Researcher: The target is a DUF4158 domain-containing protein: MASIERTAYPRFKRYYTQAQLQKTYTPTSTEIAFARDRTQGDSNFFNLMVLLKSFQRLGYFPKLEQISQDITNYLRDYLKLSEKINLGYDQSRTLYRHKKVIRAYFQVTAFDGGRGDGES

The starting binder is a nanobody, numbered sequentially along its chain: QVQLQESGGGLVQAGGSLRLSCAASGRTFILTVMGWFRQAPGKEREFVAAVIWKVGNTYNADSVKGRFTISRDNAKNTVSLQMNSLKPEDTAVYYCAAAELNNFRRDSVDYWGQGTQVTVSS

Computed backbone of the complex, before any changes:
Amino acid sequence: MASIERTAYPRFKRYYTQAQLQKTYTPTSTEIAFARDRTQGDSNFFNLMVLLKSFQRLGYFPKLEQISQDITNYLRDYLKLSEKINLGYDQSRTLYRHKKVIRAYFQVTAFDGGRGDGES
Amino acid sequence: QVQLQESGGGLVQAGGSLRLSCAASGRTFILTVMGWFRQAPGKEREFVAAVIWKVGNTYNADSVKGRFTISRDNAKNTVSLQMNSLKPEDTAVYYCAAAELNNFRRDSVDYWGQGTQVTVSS
Repeated sequence: MASIERTAYPRFKRYYTQAQLQKTYTPTSTEIAFARDRTQGDSNFFNLMVLLKSFQRLGYFPKLEQISQDITNYLRDYLKLSEKINLGYDQSRTLYRHKKVIRAYFQVTAFDGGRGDGES
Repeated sequence: QVQLQESGGGLVQAGGSLRLSCAASGRTFILTVMGWFRQAPGKEREFVAAVIWKVGNTYNADSVKGRFTISRDNAKNTVSLQMNSLKPEDTAVYYCAAAELNNFRRDSVDYWGQGTQVTVSS
């Protein structure tokens, strides 16, 4: 599988070091503000943030069960959230909405050559 | 490490078409976005088009929408830019670009090609 060029795209690692998590998955203040502005409560905020950082690394939304606990544990600790806050969506409608707002966020911030915001 | 090599540049009349290609080699499995920037004389490098490697979604700068089409060949780790209805203002050096993260602004690109000249004459 890994030797076949036809499947050359990013995937989550099995294990992450702290340095790897810090380099790739640390939220910026802009990303935190975005997520807080679009959610109420710590559970929805956490869910959106995990999806945002996943989409940023992968360019696609993974299945929730594919997201490494190293990543979710790092984000929970960094964002100073309760240990009781865990990744998960009770309603598929909420998951769909979160994916929609994240796609719109990256379309505006990642590919608009005339805009300088969203970087940092 | 990833290397990018452009091809397909040249001289073409206004209204004409040209197809650029970019081959990626090396650790291509780390790339999330590939695409094209261009730089006209005296101007800064500007975004042209991009494709998300896994899902194939494409994005185009407003100035080229409807005229340029980016595509990916999964089997060959290449991206192509089909440029139709070319105008003199499309004259520039076109650079293949790739990024490890889903961010394709000029300062977020991780890998650049050497560039290929496109000249559109009247």

Modeller: All structures and mutation effects here are computed predictions, not measurements.

Researcher: The first trial changes the binder's V to L at position 55 and Y to W at position 59. V55 grazes target G59 and Y60, while Y59 rests against target Q107 and F111. Explain what this does to binding.

Modeller: It greatly impairs predicted binding, so the starting design remains the baseline. The binder cannot be placed reliably, leaving no contacts to explain why.

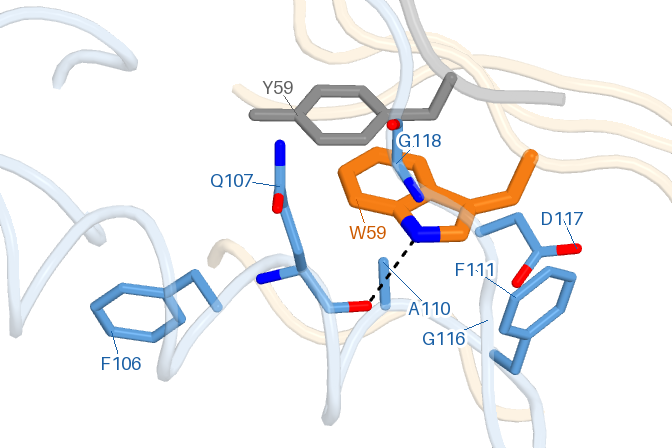
Y to W at position 59 near target Q107 and F111, with the old side chain gray, the new one orange and target residues blue. Throughout, dashed lines are the polar contacts of just the one model drawn; the discussion ignores those that don't recur across predictions.

Researcher: Rate F to W at position 29 with R to K at position 105: helps, hurts, or neutral? F29 brushes target A8, Y9 and P10; R105 hydrogen-bonds to the backbone of target T109 and A110.

Modeller: The pair is predicted to help greatly, and both mutations enter the baseline. W29 still only brushes the target. K105 loses target T109, keeps the A110 bond and forms a salt bridge with D112. That charge pairing may contribute, though neither mutation is tested alone.

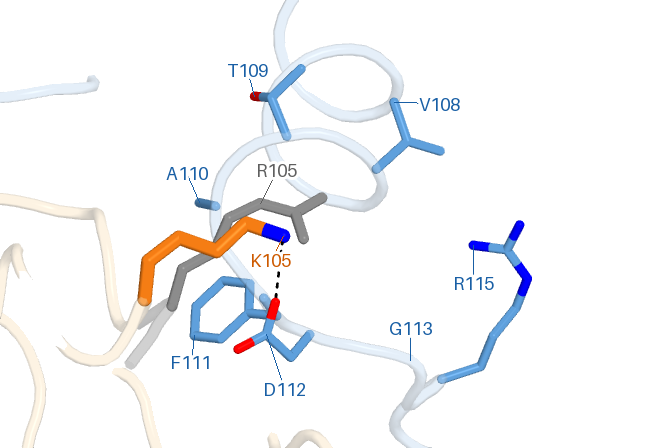
R to K at position 105, near target T109, A110 and D112.

Researcher: Next come I to Q at position 30, T to S at position 58 and L to T at position 101. The I30 backbone bonds to target R57, T58 skims target G116 and D117, and L101 lies against target Q56 and R57. Is association less stable?

Modeller: Yes, modelled association is less stable, and the baseline stays. Q30 keeps the backbone bond, S58 has no lasting contact, and T101 loses target R57, perhaps because threonine is too short.

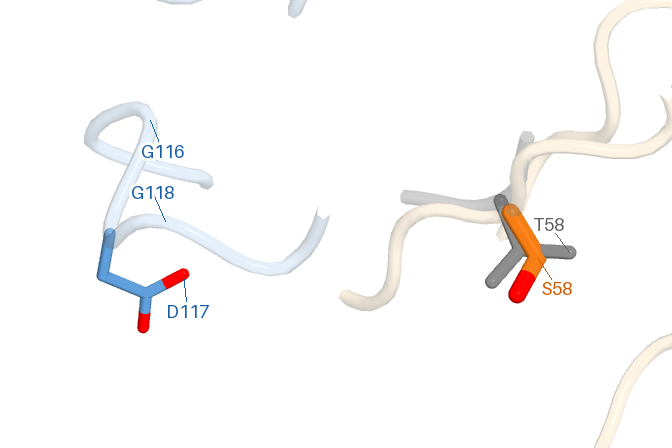
T to S at position 58, near target G116, D117 and G118.

Researcher: Explain the effect of R to Y at position 27, K to Q at position 54 and N to F at position 102. R27 has no regular partner, and K54 meets target Y9 and Y60. N102 touches target Q56, G59 and F106, with a backbone bond to Q56.

Modeller: Predicted binding falls sharply, so none is kept. Y27 stays free and Q54 retains both partners. F102 reaches target F55, A110 and F111, but binder V33 and N103 lose contacts. The ring may be too bulky, though the lost positive charges could also matter.

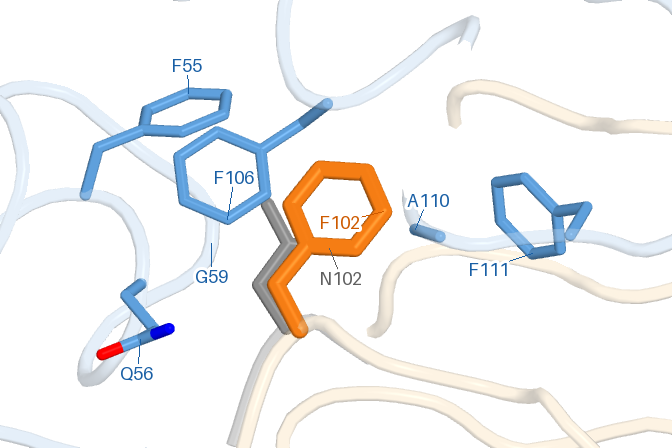
N to F at position 102, among target F55, Q56, F106 and F111.

Researcher: How do you rate T to V at position 32, E to L at position 100 and N to L at position 102? T32 and the E100 backbone hydrogen-bond to target R57; N102 sits against target Q56, G59 and F106.

Modeller: They help in the prediction and all join the baseline. V32 trades hydrogen bonds for packing against target R57 and L58, while L100 keeps its backbone bond. L102 nestles among target F55, F106 and F111, still bonded to Q56. Leucine plausibly suits this nonpolar cluster, but the gain belongs to the set.

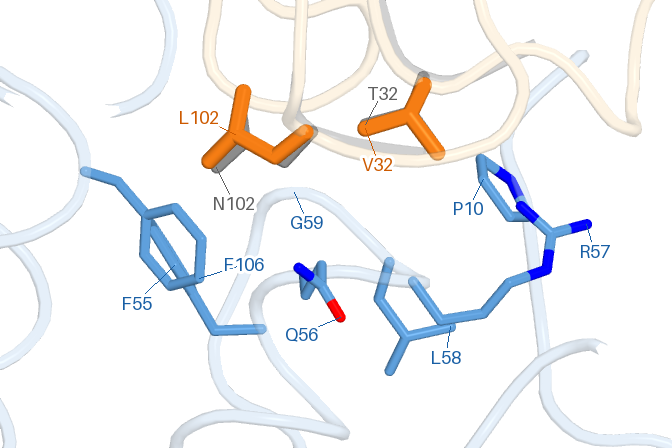
N to L at position 102 and T to V at position 32, near target F55, Q56, R57, L58 and F106.

Researcher: W29 now leans on target A8, and L102 on those phenylalanines. Do W to M at position 29 and L to N at position 102 destabilize association?

Modeller: Yes, severely in the prediction, and both are dropped. No reliable bound arrangement emerges, so blaming lost nonpolar packing is only an inference.

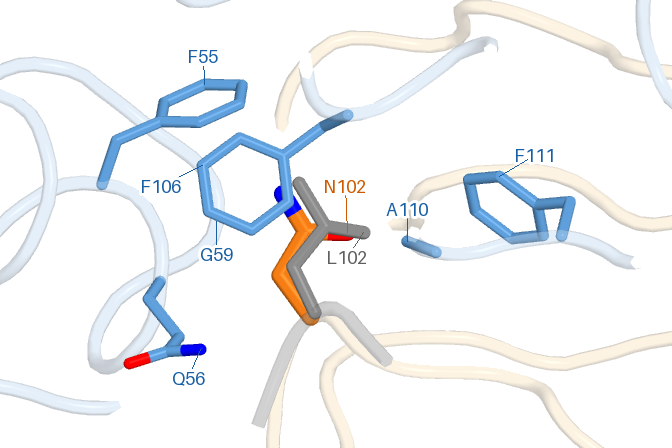
L to N at position 102, near target F55, F106 and F111.

Researcher: What do I to Q at position 52 and L to Y at position 102 do to binding? I52 touches target G59, and L102 the target's phenylalanine cluster.

Modeller: They strongly impair computed binding, and the baseline holds. Q52 hydrogen-bonds to the backbone of target G59; Y102 keeps leucine's partners and adds target A110. Burying polar groups or fitting a larger ring may cost more than these contacts return.

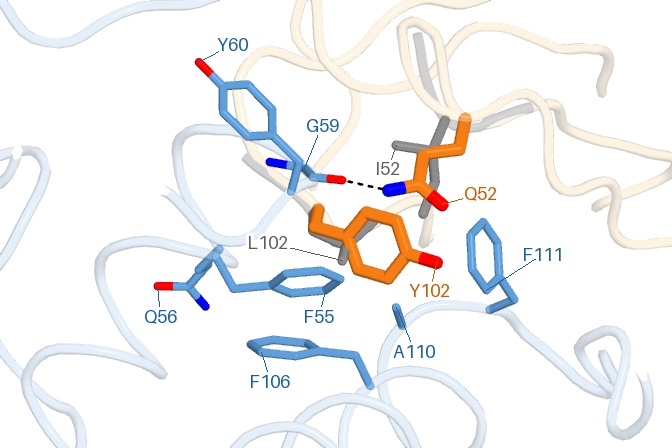
L to Y at position 102 and I to Q at position 52, near target F55, G59, F106 and F111.

Researcher: Rate Y to H at position 59, L to Q at position 101 and N to L at position 103. Y59 contacts target Q107 and F111, L101 covers target Q56 and R57, and N103 grazes target T109 and A110.

Modeller: They are predicted to hurt and are discarded. L103 settles against target A110, but H59 loses target Q107, and both Q101 and binder I30 lose their hold on target R57. Those losses probably outweigh the gain.

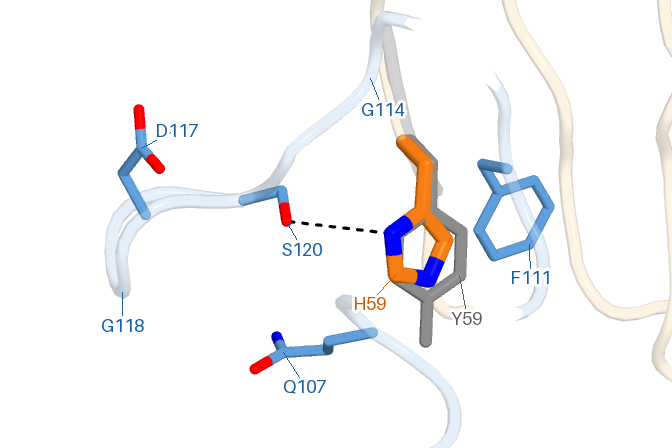
Y to H at position 59, near target Q107 and F111.

Researcher: Is association less stable with W to F at position 29 and L to E at position 100? W29 touches target A8, and the L100 backbone bonds to target R57.

Modeller: No, predicted stability is about the same, and the baseline is retained. F29 only skims target T7 through P10. E100 keeps the bond, which uses its backbone and so may tolerate either side chain.

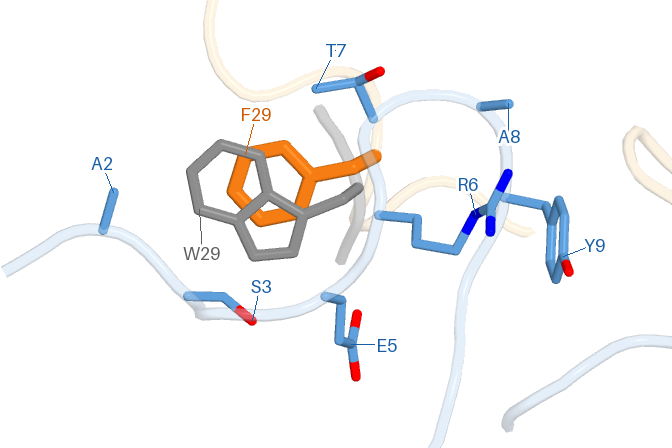
W to F at position 29, near target T7, A8 and Y9.

Researcher: Explain the effect of T to A at position 28, W to F at position 53 and L to Y at position 102. T28 grazes target A8. W53 bonds to that residue's backbone and rests on target Y9, while L102 occupies the target's phenylalanine cluster.

Modeller: Modelled binding weakens, so none carries forward. A28 has no persistent contact, and Y102 adds target G59 and A110. F53, lacking a side-chain hydrogen-bond donor, loses the bond to target A8 and the Y9 packing, a plausible cost.

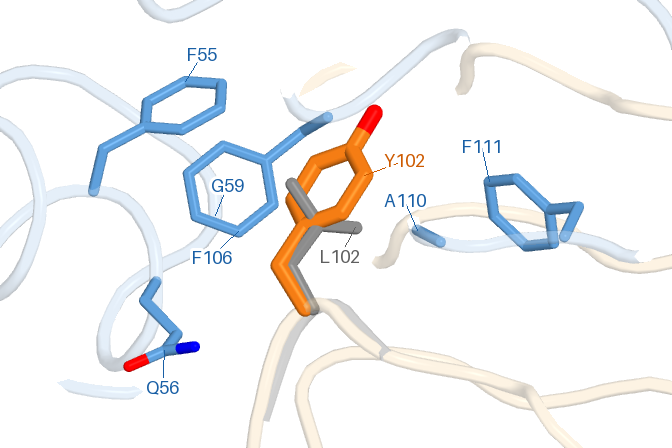
L to Y at position 102, near target F55, G59, F106, A110 and F111.

Researcher: Do W to F at position 29, L to N at position 102 and K to R at position 105 help, hurt or neither? W29 meets target A8, L102 the cluster, and K105 target T109 and D112.

Modeller: They hurt predicted binding greatly and are dropped. There is no dependable placement to inspect, although this recurs when position 102 returns to asparagine, suggesting leucine matters in this baseline.

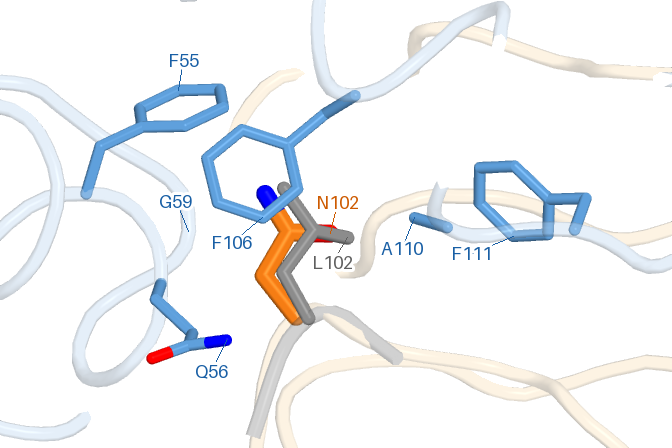
L to N at position 102, near target F55, Q56, F106 and F111.

Researcher: Consider T to R at position 28, L to M at position 31 and T to F at position 58. T28 brushes target A8, L31 brushes target P10, and T58 has no consistent partner. Is association less stable?

Modeller: No, computed stability is about the same, and the baseline stands. M31 still brushes target P10, while R28 and F58 engage nothing consistently, which likely explains the indifference.

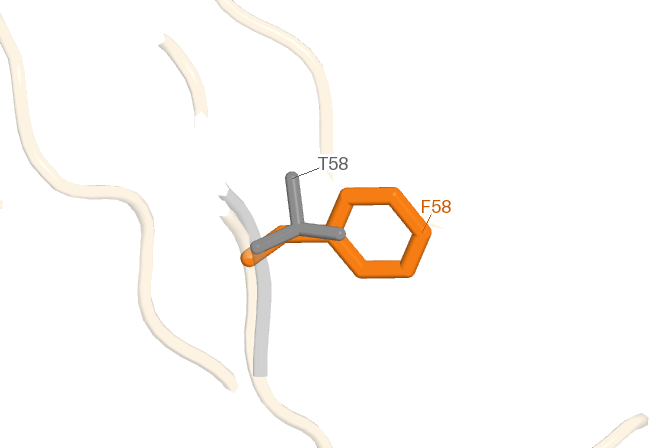
T to F at position 58, with no target residue close enough to draw.

Researcher: Explain what I to Y at position 52 and K to V at position 54 do. I52 contacts target G59; K54 lies against target Y9 and Y60.

Modeller: They impair predicted binding and are not kept. Y52 switches to target F55 and F111. V54 keeps its partners, but binder W53 loses target Y9, so the larger ring may disturb this binder loop.

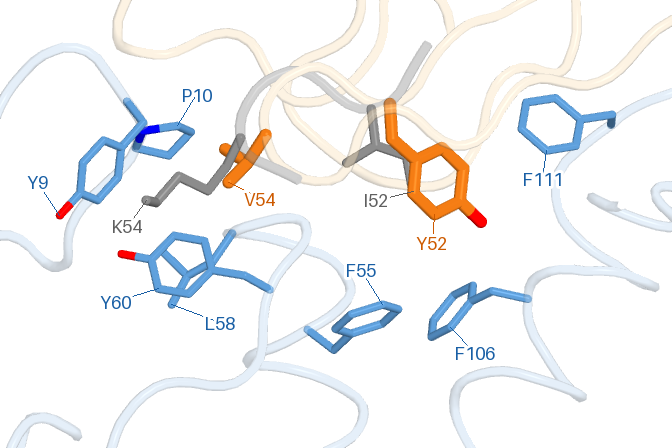
K to V at position 54 and I to Y at position 52, near target Y9, F55, Y60 and F111.

Researcher: Rate I to F at position 52 with W to L at position 53. I52 touches target G59, and W53 holds target A8 and Y9.

Modeller: The pair hurts heavily in the prediction, leaving the baseline unchanged. F52 also switches to target F55 and F111. L53 makes no lasting contact, possibly because its side chain cannot hydrogen-bond to target A8.

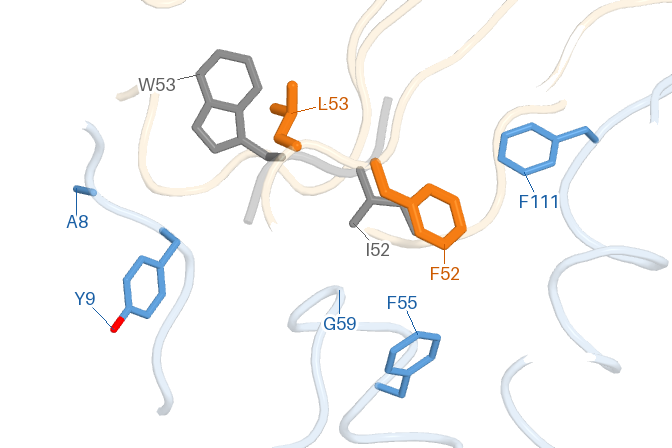
I to F at position 52 and W to L at position 53, near target A8, Y9, F55 and F111.

Researcher: Do G to Y at position 26, I to A at position 30 and K to N at position 54 destabilize association? G26 has no regular partner, the I30 backbone bonds to target R57, and K54 meets target Y9 and Y60.

Modeller: Yes, association is expected to be less stable, and the set is dropped. Those contacts all survive and Y26 stays free, so the contacts don't explain the decline.

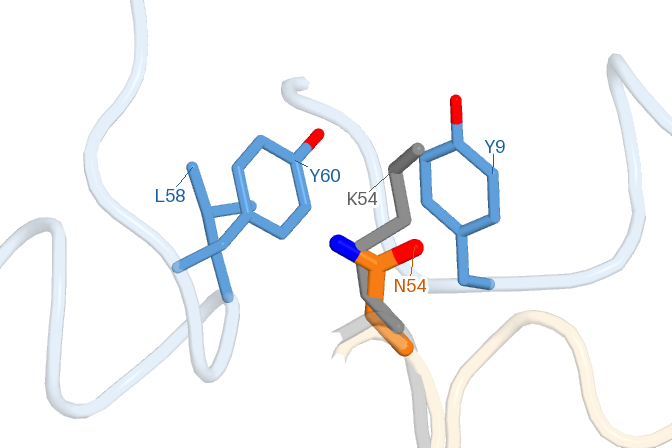
K to N at position 54, near target Y9, L58 and Y60.

Researcher: What happens with T to L at position 28, L to R at position 101 and K to R at position 105? T28 grazes target A8, L101 covers target Q56 and R57, and K105 contacts target T109 and D112.

Modeller: Predicted binding weakens, and the baseline stays. L28 finds no partner, and R105 forms a salt bridge with target D112. However, R101 loses its packing against target R57 and approaches target K53, where like charges may repel.

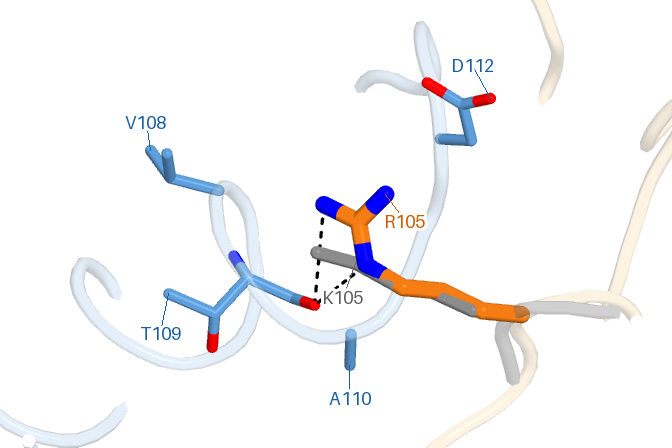
K to R at position 105, near target T109, A110 and D112.

Researcher: Rate W to N at position 53, N to D at position 57 and L to E at position 100. W53 holds target A8 and Y9, N57 has no stable contact, and the L100 backbone bonds to target R57.

Modeller: They help predicted binding and all enter the baseline. N53 preserves both contacts, probably because its amide can donate a hydrogen bond as tryptophan does. E100 keeps its bond, and D57 only grazes target E119. Binder T58 and N60 gain backbone bonds with target G116 and G114, and binder Y59 reaches target R115. Engaging this tail may explain the gain, though no single mutation can be credited.

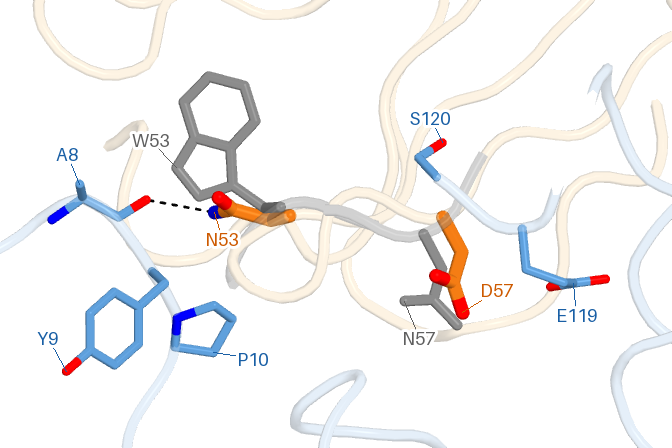
W to N at position 53 and N to D at position 57, near target A8, Y9 and E119.

Researcher: Take W to I at position 29, Y to H at position 59 and L to N at position 101. W29 now touches target T7, Y59 target Q107, F111 and R115, and L101 target Q56 and R57. Is association less stable?

Modeller: Yes, far less stable in the prediction, so none is kept. The binder shifts: I29 disengages, H59 loses target R115, N101 scarcely reaches its partners, and bonds to target R57 and G116 are lost from binder I30 and T58. The replacements may no longer brace the binder in place.

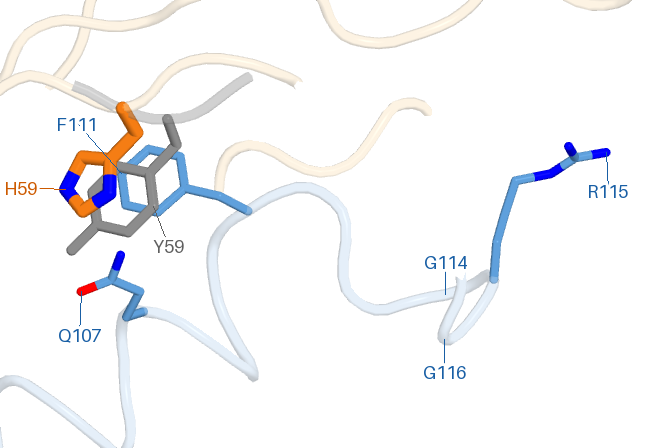
Y to H at position 59, near target Q107, F111 and R115.

Researcher: Which design is best overall?

Modeller: The current baseline, predicted to bind far better than the start: QVQLQESGGGLVQAGGSLRLSCAASGRTWILVVMGWFRQAPGKEREFVAAVINKVGDTYNADSVKGRFTISRDNAKNTVSLQMNSLKPEDTAVYYCAAAELLNFKRDSVDYWGQGTQVTVSS

It carries F to W at position 29, T to V at position 32, W to N at position 53, N to D at position 57, N to L at position 102 and R to K at position 105.

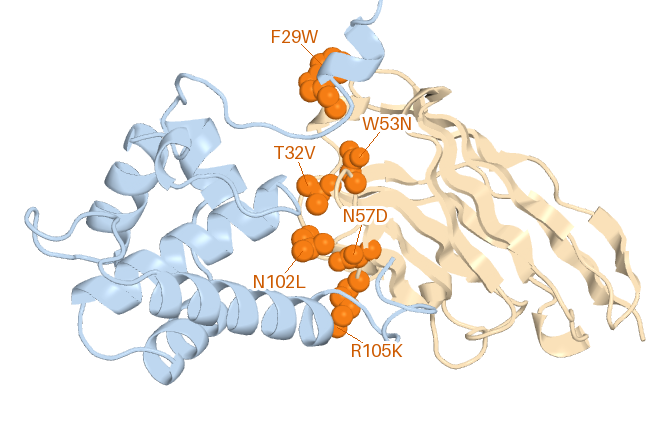
The whole final complex, with the target pale blue, the binder pale orange and side chains that differ from the start as orange spheres.

Researcher: What does this target want from a binder?

Modeller: Mutations come in groups here, so individual preferences are inferred. The predictions favor nonpolar packing around target F111, supplied by binder V33, F47, A50, Y59 and F104, with leucine at 102 also reaching target F55 and F106. They favor V32 and L101 against target R57, isoleucine at 52 against target G59, a hydrogen-bond donor at 53 for target A8, lysine at 54 beside target Y9 and Y60, and lysine at 105 near target D112. Backbone bonds to target Q56, R57, A110, G114 and G116 add support, and binder position 100 accepts glutamate or leucine.

The predictions disfavor designs with aromatic rings at binder positions 52 or 102, a return to asparagine at 102, polar or charged residues at 101, side chains that cannot hydrogen-bond at 53, or histidine or tryptophan at 59.